Substitutions in a nanobody designed against a DUF1805 domain-containing protein

Target, a DUF1805 domain-containing protein: MQHLTIPLEKRMADGYSIPVGGVHLIFVTAGDGLIGCGAFDIAALEKFGVPAAKMQAMTGPAITSIEEILYAEVKEANTHAVGKGIVKGMIGKEALELL

Starting nanobody (VHH), numbered sequentially along the chain: DVQLVESGGGLVQPGGSLRLSCAASGFIFNIELMGWFRQAPGKEREFIGAIEVSSGFTFYAVSEKGRFTISRDNSKNTLYLQMNSLRPEDTAVYYCAAIVINLITGRFLRYWGQGTLVTVSS

Structure prediction before any mutation:
């Protein structure tokens, strides 16, 4: 498991890379929610009141690093994340500032 | 606005080296990230790597095998891509990209160069 502390304007975010069966689960938590790779079920997180956004890989099928997800674009945001101002196309670091 | 102009592309033989440059101009004060992408004929654009301007930290696509090196001259706002051991499969248009933060609004804006062609052929 890899963990990075990421300084934001308002607070620190926490980035994680967790190896699972030859791939990595990549996500960053901040405020009330997270941005995550394509493996995250943001609709399920919505039911628990968690603002969440799913990020688009820069190349290929999967996001492969915490650095990539910070600068990737939002592919989809759940209702709570949209309520925070997170929209499709937004850069990951920008979305983290809104969570 | 930020303008990005790539240069240094051209024809090179297999096994050769080439150094690409990307000069940034305009409202360059808040560039957060600069990076390189490429697009071969008939293929989707592929991320190569990027550098965080404030920290100097570089990261590369997982598919990158260490033949390419990204660097930046902060005094000139110029991004470089050093490409070594070039192969015909490296033939592509190479694009510079930047992410800029508007300090007043907090918005992140993306800018692309027009690209420079690299052809690796005998």
């Amino acid at each position: 498991m890899q963990h990075l502390t990421i300084p934001l304007e308002k607070r620190m975010a926490d980035g994680y890379s967790i190896p699972v069966g030859g791939v990595h689960l990549i996500f960053v938590t901040a405020g009330d929610g997270l941005i995550g790779c394509g493996a995250f079920d943001i609709a399920a997180l919505e039911k628990f009141g968690v603002p969440a956004a799913k990020m688009q890989a820069m190349t290929g099928p999967a996001i492969t690093s915490i650095e990539e997800i910070l600068y990737a674009e939002v592919k989809e945001a759940n209702t709570h994340a949209v309520g925070k101002g997170i929209v499709k196309g937004m850069i990951g670091k920008e979305a983290l500032e809104l969570l | 606005d930020v303008q990005l102009v790539e240069s240094g592309g051209g024809l090179v033989q297999p096994g050769g080296s080439l150094r690409l440059s990307c000069a940034a101009s305009g409202f360059i004060f808040n560039i957060e990230l600069m990076g390189w992408f490429r697009q071969a004929p008939g293929k989707e654009r592929e991320f190569i790597g990027a550098i965080e301007v404030s920290s100097g930290f570089t990261f590369y696509a997982v598919s990158e095998k260490g033949r390419f090196t990204i660097s930046r001259d902060n005094s000139k706002n110029t991004l470089y891509l050093q490409m070594n051991s070039l192969r015909p499969e490296d033939t592509a248009v190479y694009y510079c990209a930047a992410i800029v933060i508007n300090l007043i609004t907090g918005r992140f804006l993306r800018y692309w160069g027009q690209g420079t062609l690299v052809t690796v052929s005998s």

All structures and outcomes below are computed predictions, untested by experiment.

1. The first variant carries F57V and R110L. In the starting nanobody, F57 of CDR2 rests against target E67, while R110 of CDR3 forms a salt bridge with target E73, touches I91 and hydrogen-bonds to the G89 backbone. The model predicts greatly impaired binding and cannot place the variant reliably. Loss of the arginine's polar contacts may contribute, as may the smaller side chain at 57. The starting design is kept.

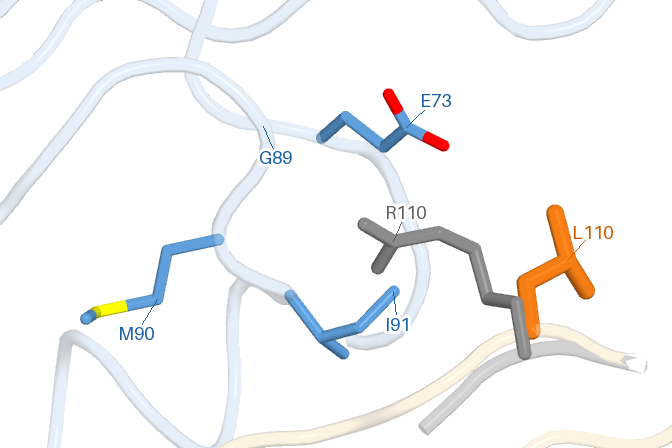
R110L overlaid on the earlier pose near target E73, G89, M90 and I91, with the old side chain gray, the new one orange and target residues blue. Dashes in these pictures mark polar contacts in a single prediction; the text counts only contacts that most of the models share.

2. E32V and R107Y replace two charged nanobody residues. E32 of CDR1 hydrogen-bonds to target Y71 and pairs with K93, and R107 of CDR3 pairs with target E94. The variant is expected to lose much of its affinity and is set aside. No dependable complex emerges, plausibly because neither new side chain can maintain a salt bridge to this target helix.

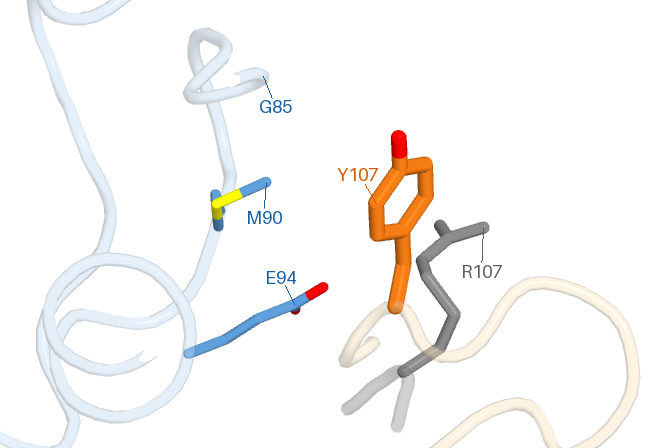
R107Y with target G85, M90 and E94.

3. L33Y enlarges a CDR1 leucine lying against target Y71, and F57K puts a lysine in place of the ring beside target E67. Predicted affinity comes out far behind that of the starting design, which is retained. The binding mode is uncertain. A tyrosine might crowd target Y71, but its effect cannot be separated from that of the lysine here.

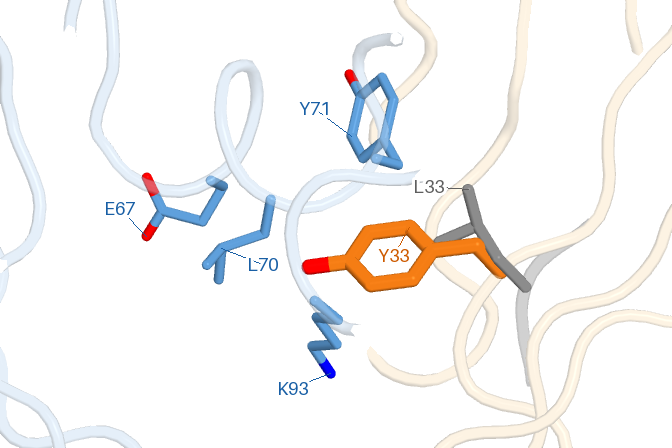
L33Y with target E67, L70, Y71 and K93.

4. I99T and F108Y both alter CDR3. I99 touches target Y71 and I91, while F108 lies across target I91, K93 and E94 and makes a backbone hydrogen bond to E94. Modelled binding improves, and this variant becomes the best design so far. T99 keeps only the Y71 contact, and Y108 repeats the contacts of phenylalanine. Nanobody F57 now reaches target S65, and F59 trades target Y71 for M58. In the framework, F47 exchanges its hydrogen bond to target T59 for packing, and V62 leaves target T64. A hydroxyl may suit the charged surroundings of position 108, but the contacts do not explain the gain or assign it to either substitution.

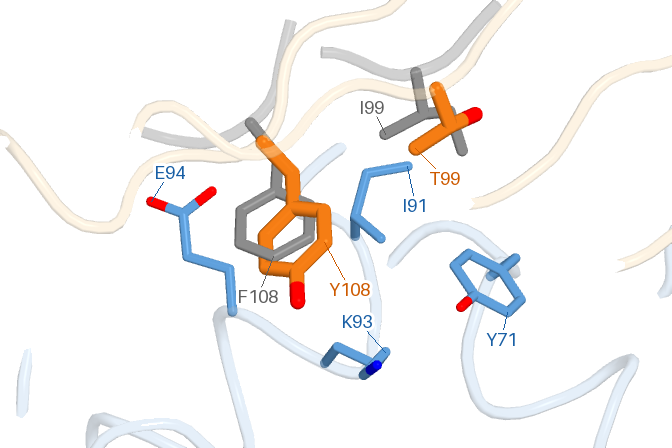
F108Y and I99T with target Y71, I91, K93 and E94.

5. F59R and Y108S replace the CDR2 ring that covers target M58, E67 and E68 and the CDR3 ring that covers target I91, K93 and E94. The variant is predicted to lose affinity heavily and is not carried forward. It has no well-defined pose. Arginine could in principle complement the glutamates, but removing two broad packing surfaces probably outweighs any such attraction.

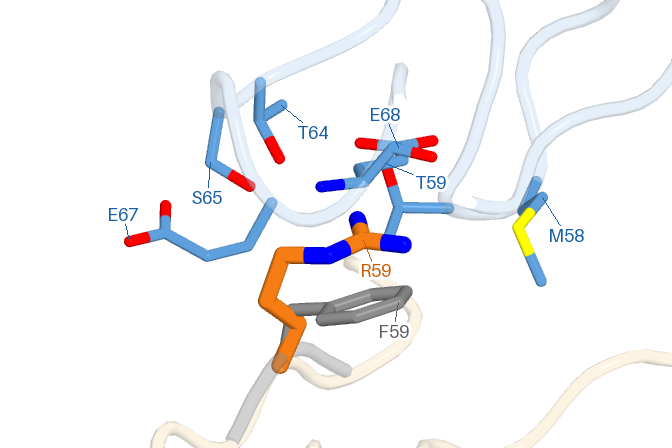
F59R overlaid on the earlier pose near target M58, T59, E67 and E68.

6. F57Q changes the nanobody ring lying on target S65 and E67, and G106N adds a side chain to a CDR3 glycine that grazes target E94. Set against the best design so far, computed affinity comes out behind, and neither substitution is kept. Q57 holds the E67 contact but loses S65, and N106 only brushes target E9, K10 and E94. Reduced packing at 57 or lost backbone freedom at 106 could account for the decline.

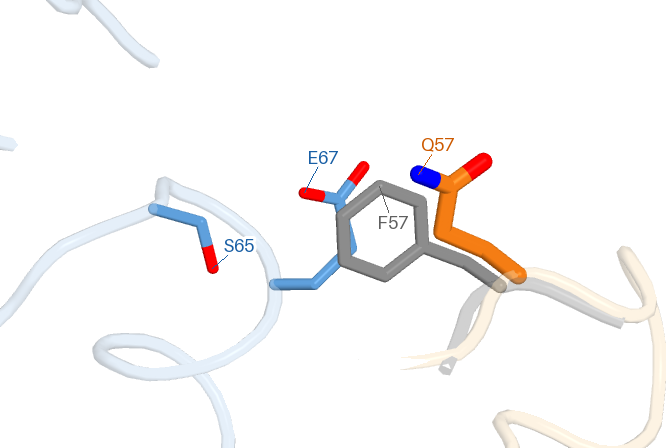
F57Q with target S65 and E67.

7. F59H is combined with R107N. In the best design so far, F59 contacts target M58, E67 and E68, and R107 lies against target E94. The model gives severely impaired binding, with no reliable placement, and the pair is dropped. Histidine is smaller and more polar than phenylalanine, and asparagine lacks the reach and charge of arginine, so both sites may be weakened.

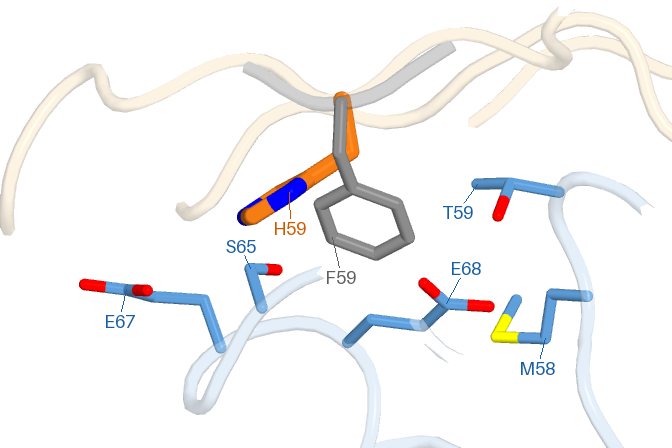
F59H overlaid on the earlier pose near target M58, T59, E67 and E68.

8. L33D and R110Y alter two nanobody neighbors of target Y71. L33 packs against it, and R110 hydrogen-bonds to its backbone while pairing with target E73. The variant is expected to suffer a large loss of affinity and is discarded. Its position on the target is unresolved. Likely costs are a carboxylate placed against an aromatic ring and the removal of the salt bridge to E73.

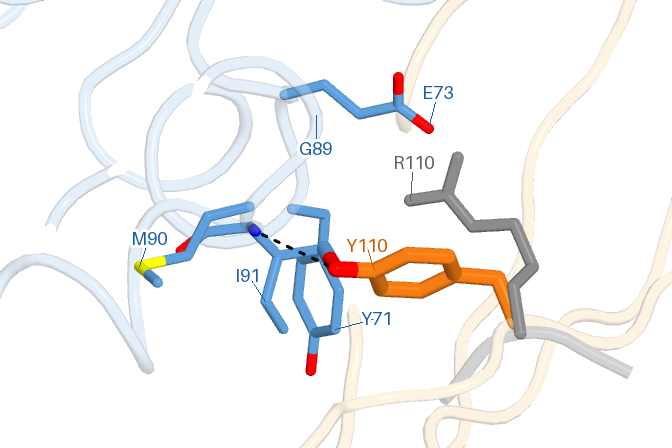
R110Y with target Y71, E73, G89 and I91.

9. E52D shortens a CDR2 glutamate that touches and hydrogen-bonds to target Y71, close to the like charge of target E67. Y108F removes the hydroxyl from the nanobody ring on target I91, K93 and E94. Predicted affinity falls far behind the best design so far, which stands. D52 keeps the hydrogen bond to Y71 but no longer packs against it, and F108 keeps its packing but loses the backbone hydrogen bond to E94. Either loss may matter. The second is presumably indirect, since phenylalanine makes that bond in the starting design.

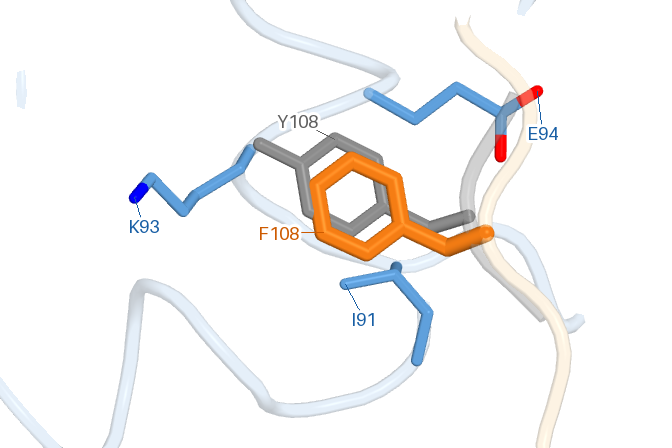
Y108F with target I91, K93 and E94.

10. L33I moves the branch point of a nanobody side chain touching target Y71, and R110Q neutralizes the arginine that engages target E73 and the Y71 backbone. Modelled binding is strongly impaired, and the variant is not retained. With no trustworthy complex, the cause can only be inferred: glutamine cannot form the salt bridge, and isoleucine may fit the ring less well than leucine.

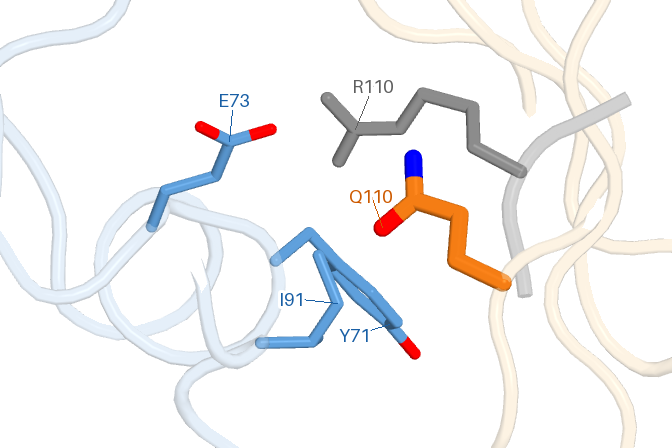
R110Q with target Y71, E73 and I91.

11. E32R reverses the charge of the nanobody residue bonded to target Y71 and K93, and Y108R replaces the ring over target I91, K93 and E94. The variant is predicted to lose a great deal of affinity and is set aside. The model settles on no clear arrangement. Both arginines would lie near target K93, so repulsion may take the place of a salt bridge and aromatic packing.

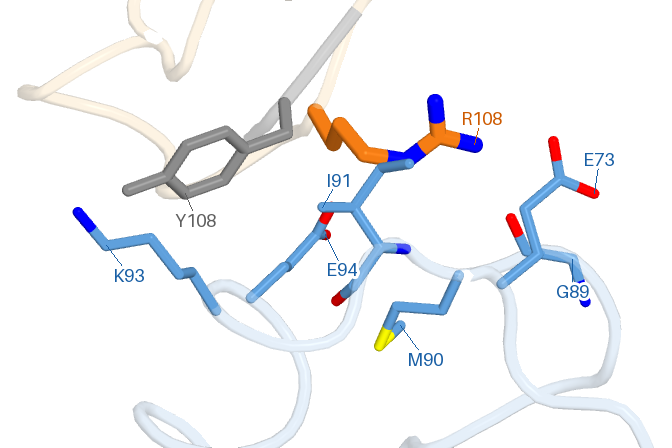
Y108R overlaid on the earlier pose near target E73, I91, K93 and E94.

12. I28T changes a CDR1 residue with no consistent target contact, and T99I restores the starting residue at a CDR3 position touching target Y71. Computed affinity comes out ahead, making this the best design so far. T28 likewise stays off the target, and I99 still rests on Y71. Nanobody I101 gains a contact with target E9, while R110 loses its hydrogen bond to the target Y71 backbone. Isoleucine may be a better nonpolar partner for the ring, although an indirect effect of T28 cannot be excluded.

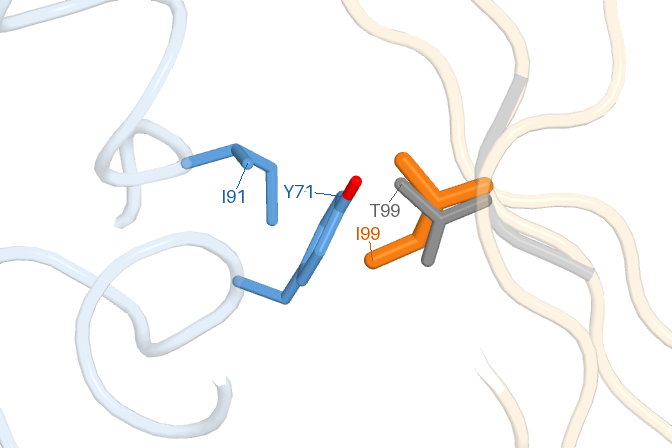
T99I with target Y71 and I91.

13. F59I and Y108F modify the nanobody rings that contact target M58, E67 and E68 and target I91, K93 and E94, respectively. The model returns greatly impaired binding, and neither substitution is adopted. I59 loses M58, F108 lacks the backbone hydrogen bond to E94, and the nanobody shifts. The hydrogen bond from E32 to target Y71 also disappears, as do the contacts of F57 with target S65 and I101 with target E9. These scattered losses suggest that one or both original residues help seat the whole interface.

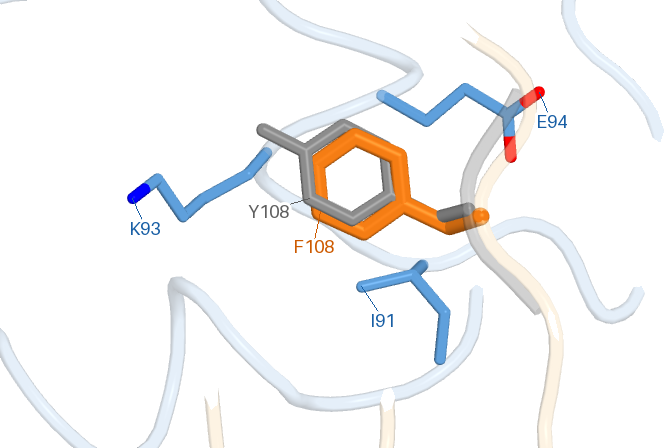
Y108F with target I91, K93 and E94.

14. E52P replaces a nanobody hydrogen-bond partner of target Y71, and I101Y enlarges the CDR3 residue against target E9. The variant is expected to lose affinity, so the best design so far is unchanged. P52 touches target E67 and Y71, Y101 stays on E9, and nanobody F57 slips off target S65. Proline's inability to supply the hydrogen bond is a plausible cause, though the bulkier residue at 101 may contribute.

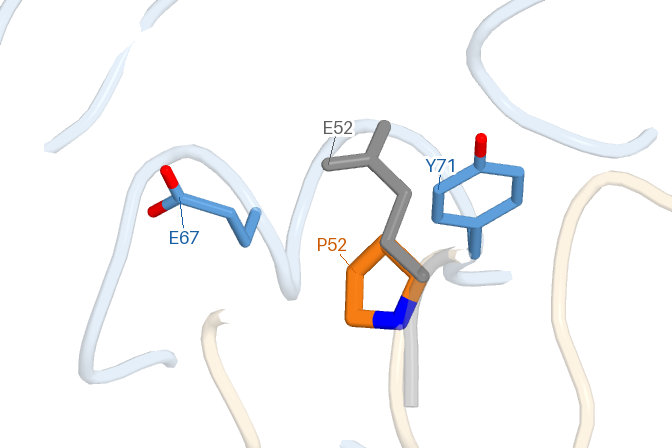
E52P with target E67 and Y71.

15. F57K and I101H introduce polar side chains where the nanobody packs against target S65 and E67 and against target E9, respectively. Predicted affinity comes out about even with the best design so far, which is retained. K57 gives up S65 but forms a salt bridge with E67, H101 adds a hydrogen bond to E9, and nanobody F59 gains target T59. The new polar bonds may roughly repay the lost packing and the cost of shedding water. This tolerance of K57 points toward L33Y as the larger problem in variant 3, although the backgrounds differ.

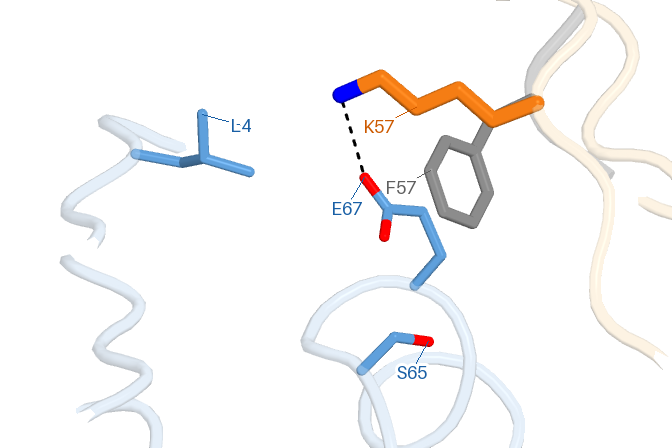
F57K with target L4, S65 and E67.

16. G106S and R107Q change adjacent CDR3 residues, of which G106 skims target E94 and R107 forms a salt bridge with it. Modelled binding is much weaker, and the variant is dropped. S106 only grazes target E9, and Q107 makes no lasting contact. Nanobody Y108 loses target I91 and its backbone hydrogen bond to E94, while framework V62 gains target T59 and G60. The arginine's charge, the glycine's flexibility or both appear to hold this part of the loop against the target.

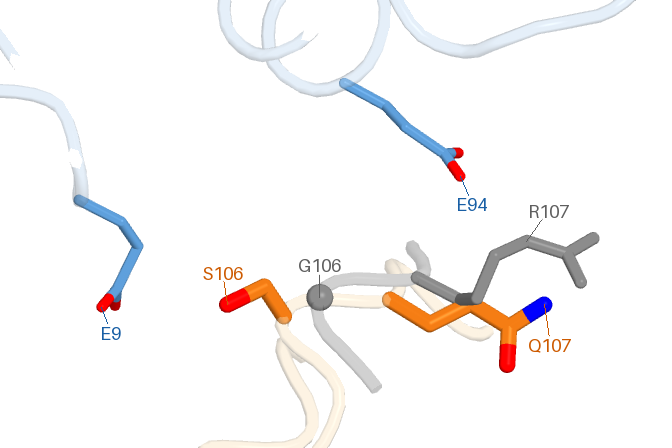
G106S and R107Q with target E9 and E94.

17. N30R and I101K add positive charges at a CDR1 position without a stable target contact and at the CDR3 position touching target E9. The variant is predicted to lose affinity sharply and is not kept. Both new residues form salt bridges with E9, but the nanobody adopts a different pose. Their attraction to this loop glutamate may favor an orientation that suits the rest of the interface less well.

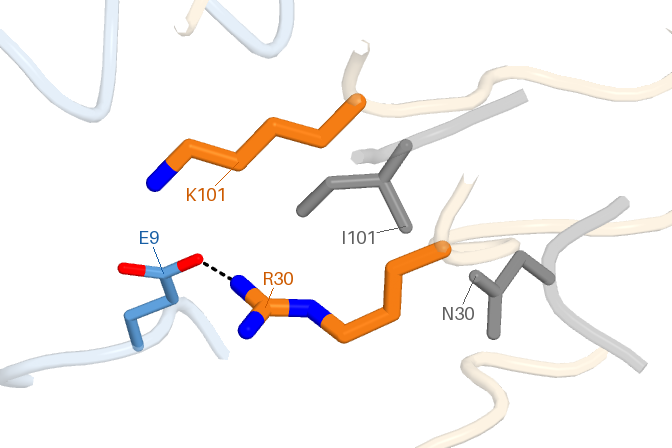
I101K and N30R with target E9.

18. F59Y adds a hydroxyl to the nanobody ring on target M58, E67 and E68, and Y108H shrinks the ring on target I91, K93 and E94. Computed affinity trails the best design so far by a wide margin, and the pair is discarded. No credible pose is available to explain the result. Since both replacements are aromatic, at least one site seems sensitive to ring size or polarity.

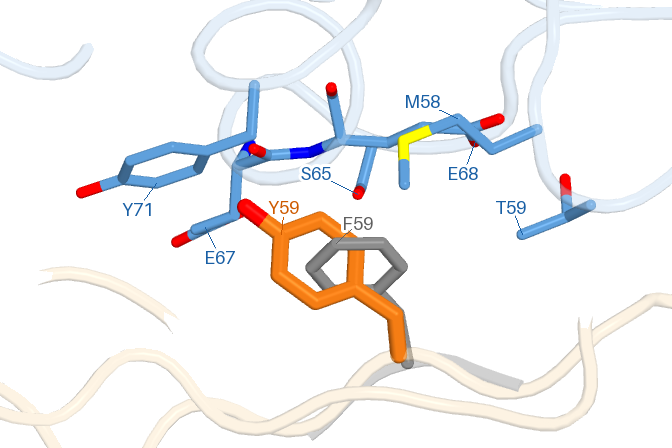
F59Y overlaid on the earlier pose near target M58, E67, E68 and Y71.

19. F57H and I101K replace the nanobody phenylalanine on target S65 and E67 and the isoleucine on target E9. The model predicts severely impaired binding, and the best design so far stands. H57 touches and hydrogen-bonds to E67, and K101 forms a salt bridge with E9, but the nanobody is displaced. Both variants containing K101 change pose, which casts suspicion on the lysine, although neither tests it alone.

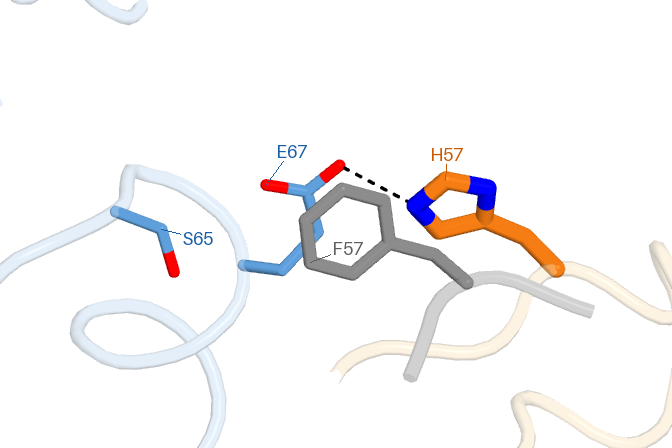
F57H with target S65 and E67.

The best design overall is variant 12: DVQLVESGGGLVQPGGSLRLSCAASGFTFNIELMGWFRQAPGKEREFIGAIEVSSGFTFYAVSEKGRFTISRDNSKNTLYLQMNSLRPEDTAVYYCAAIVINLITGRYLRYWGQGTLVTVSS

It differs from the start by I28T and F108Y, position 99 having returned to isoleucine. Its predicted binding is far better than that of the starting nanobody, and its interface is modelled with confidence. Of the two changed residues only Y108 contacts the target, but neither substitution is examined in isolation.

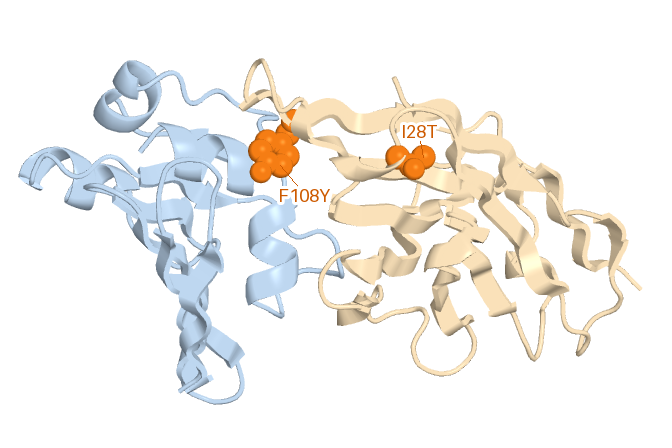
The final complex, with the target pale blue, the nanobody pale orange and the side chains that differ from the start as orange spheres.

The predictions favor a binder that surrounds target Y71 with nonpolar side chains, L33 and I99, and with glutamates long enough both to touch it and to hydrogen-bond to it, E32 and E52. Complementary charges flank this center: nanobody E32 pairs with target K93, R107 with target E94 and R110 with target E73. Two nanobody rings provide broad packing, preferably phenylalanine at 59 over target M58, E67 and E68 and tyrosine at 108 over target I91, K93 and E94. At the margins, framework F47 rests on target M58 and T59, V62 makes a backbone hydrogen bond with target T59, and CDR3 I101 and L103 lie against target E9. Nanobody positions 57 and 101 allow some latitude, with lysine and histidine together predicted to do about as well as phenylalanine and isoleucine.

Because every variant carries two substitutions, preferences at single positions remain inferences. With that limit, the predictions argue against removing the nanobody's charges at 32, 107 and 110, reshaping L33, shortening E52, replacing G106 or altering the rings at 59 and 108, even conservatively. They also disfavor adding lysine or arginine near target E9, where new salt bridges come with a changed pose and much weaker modelled binding.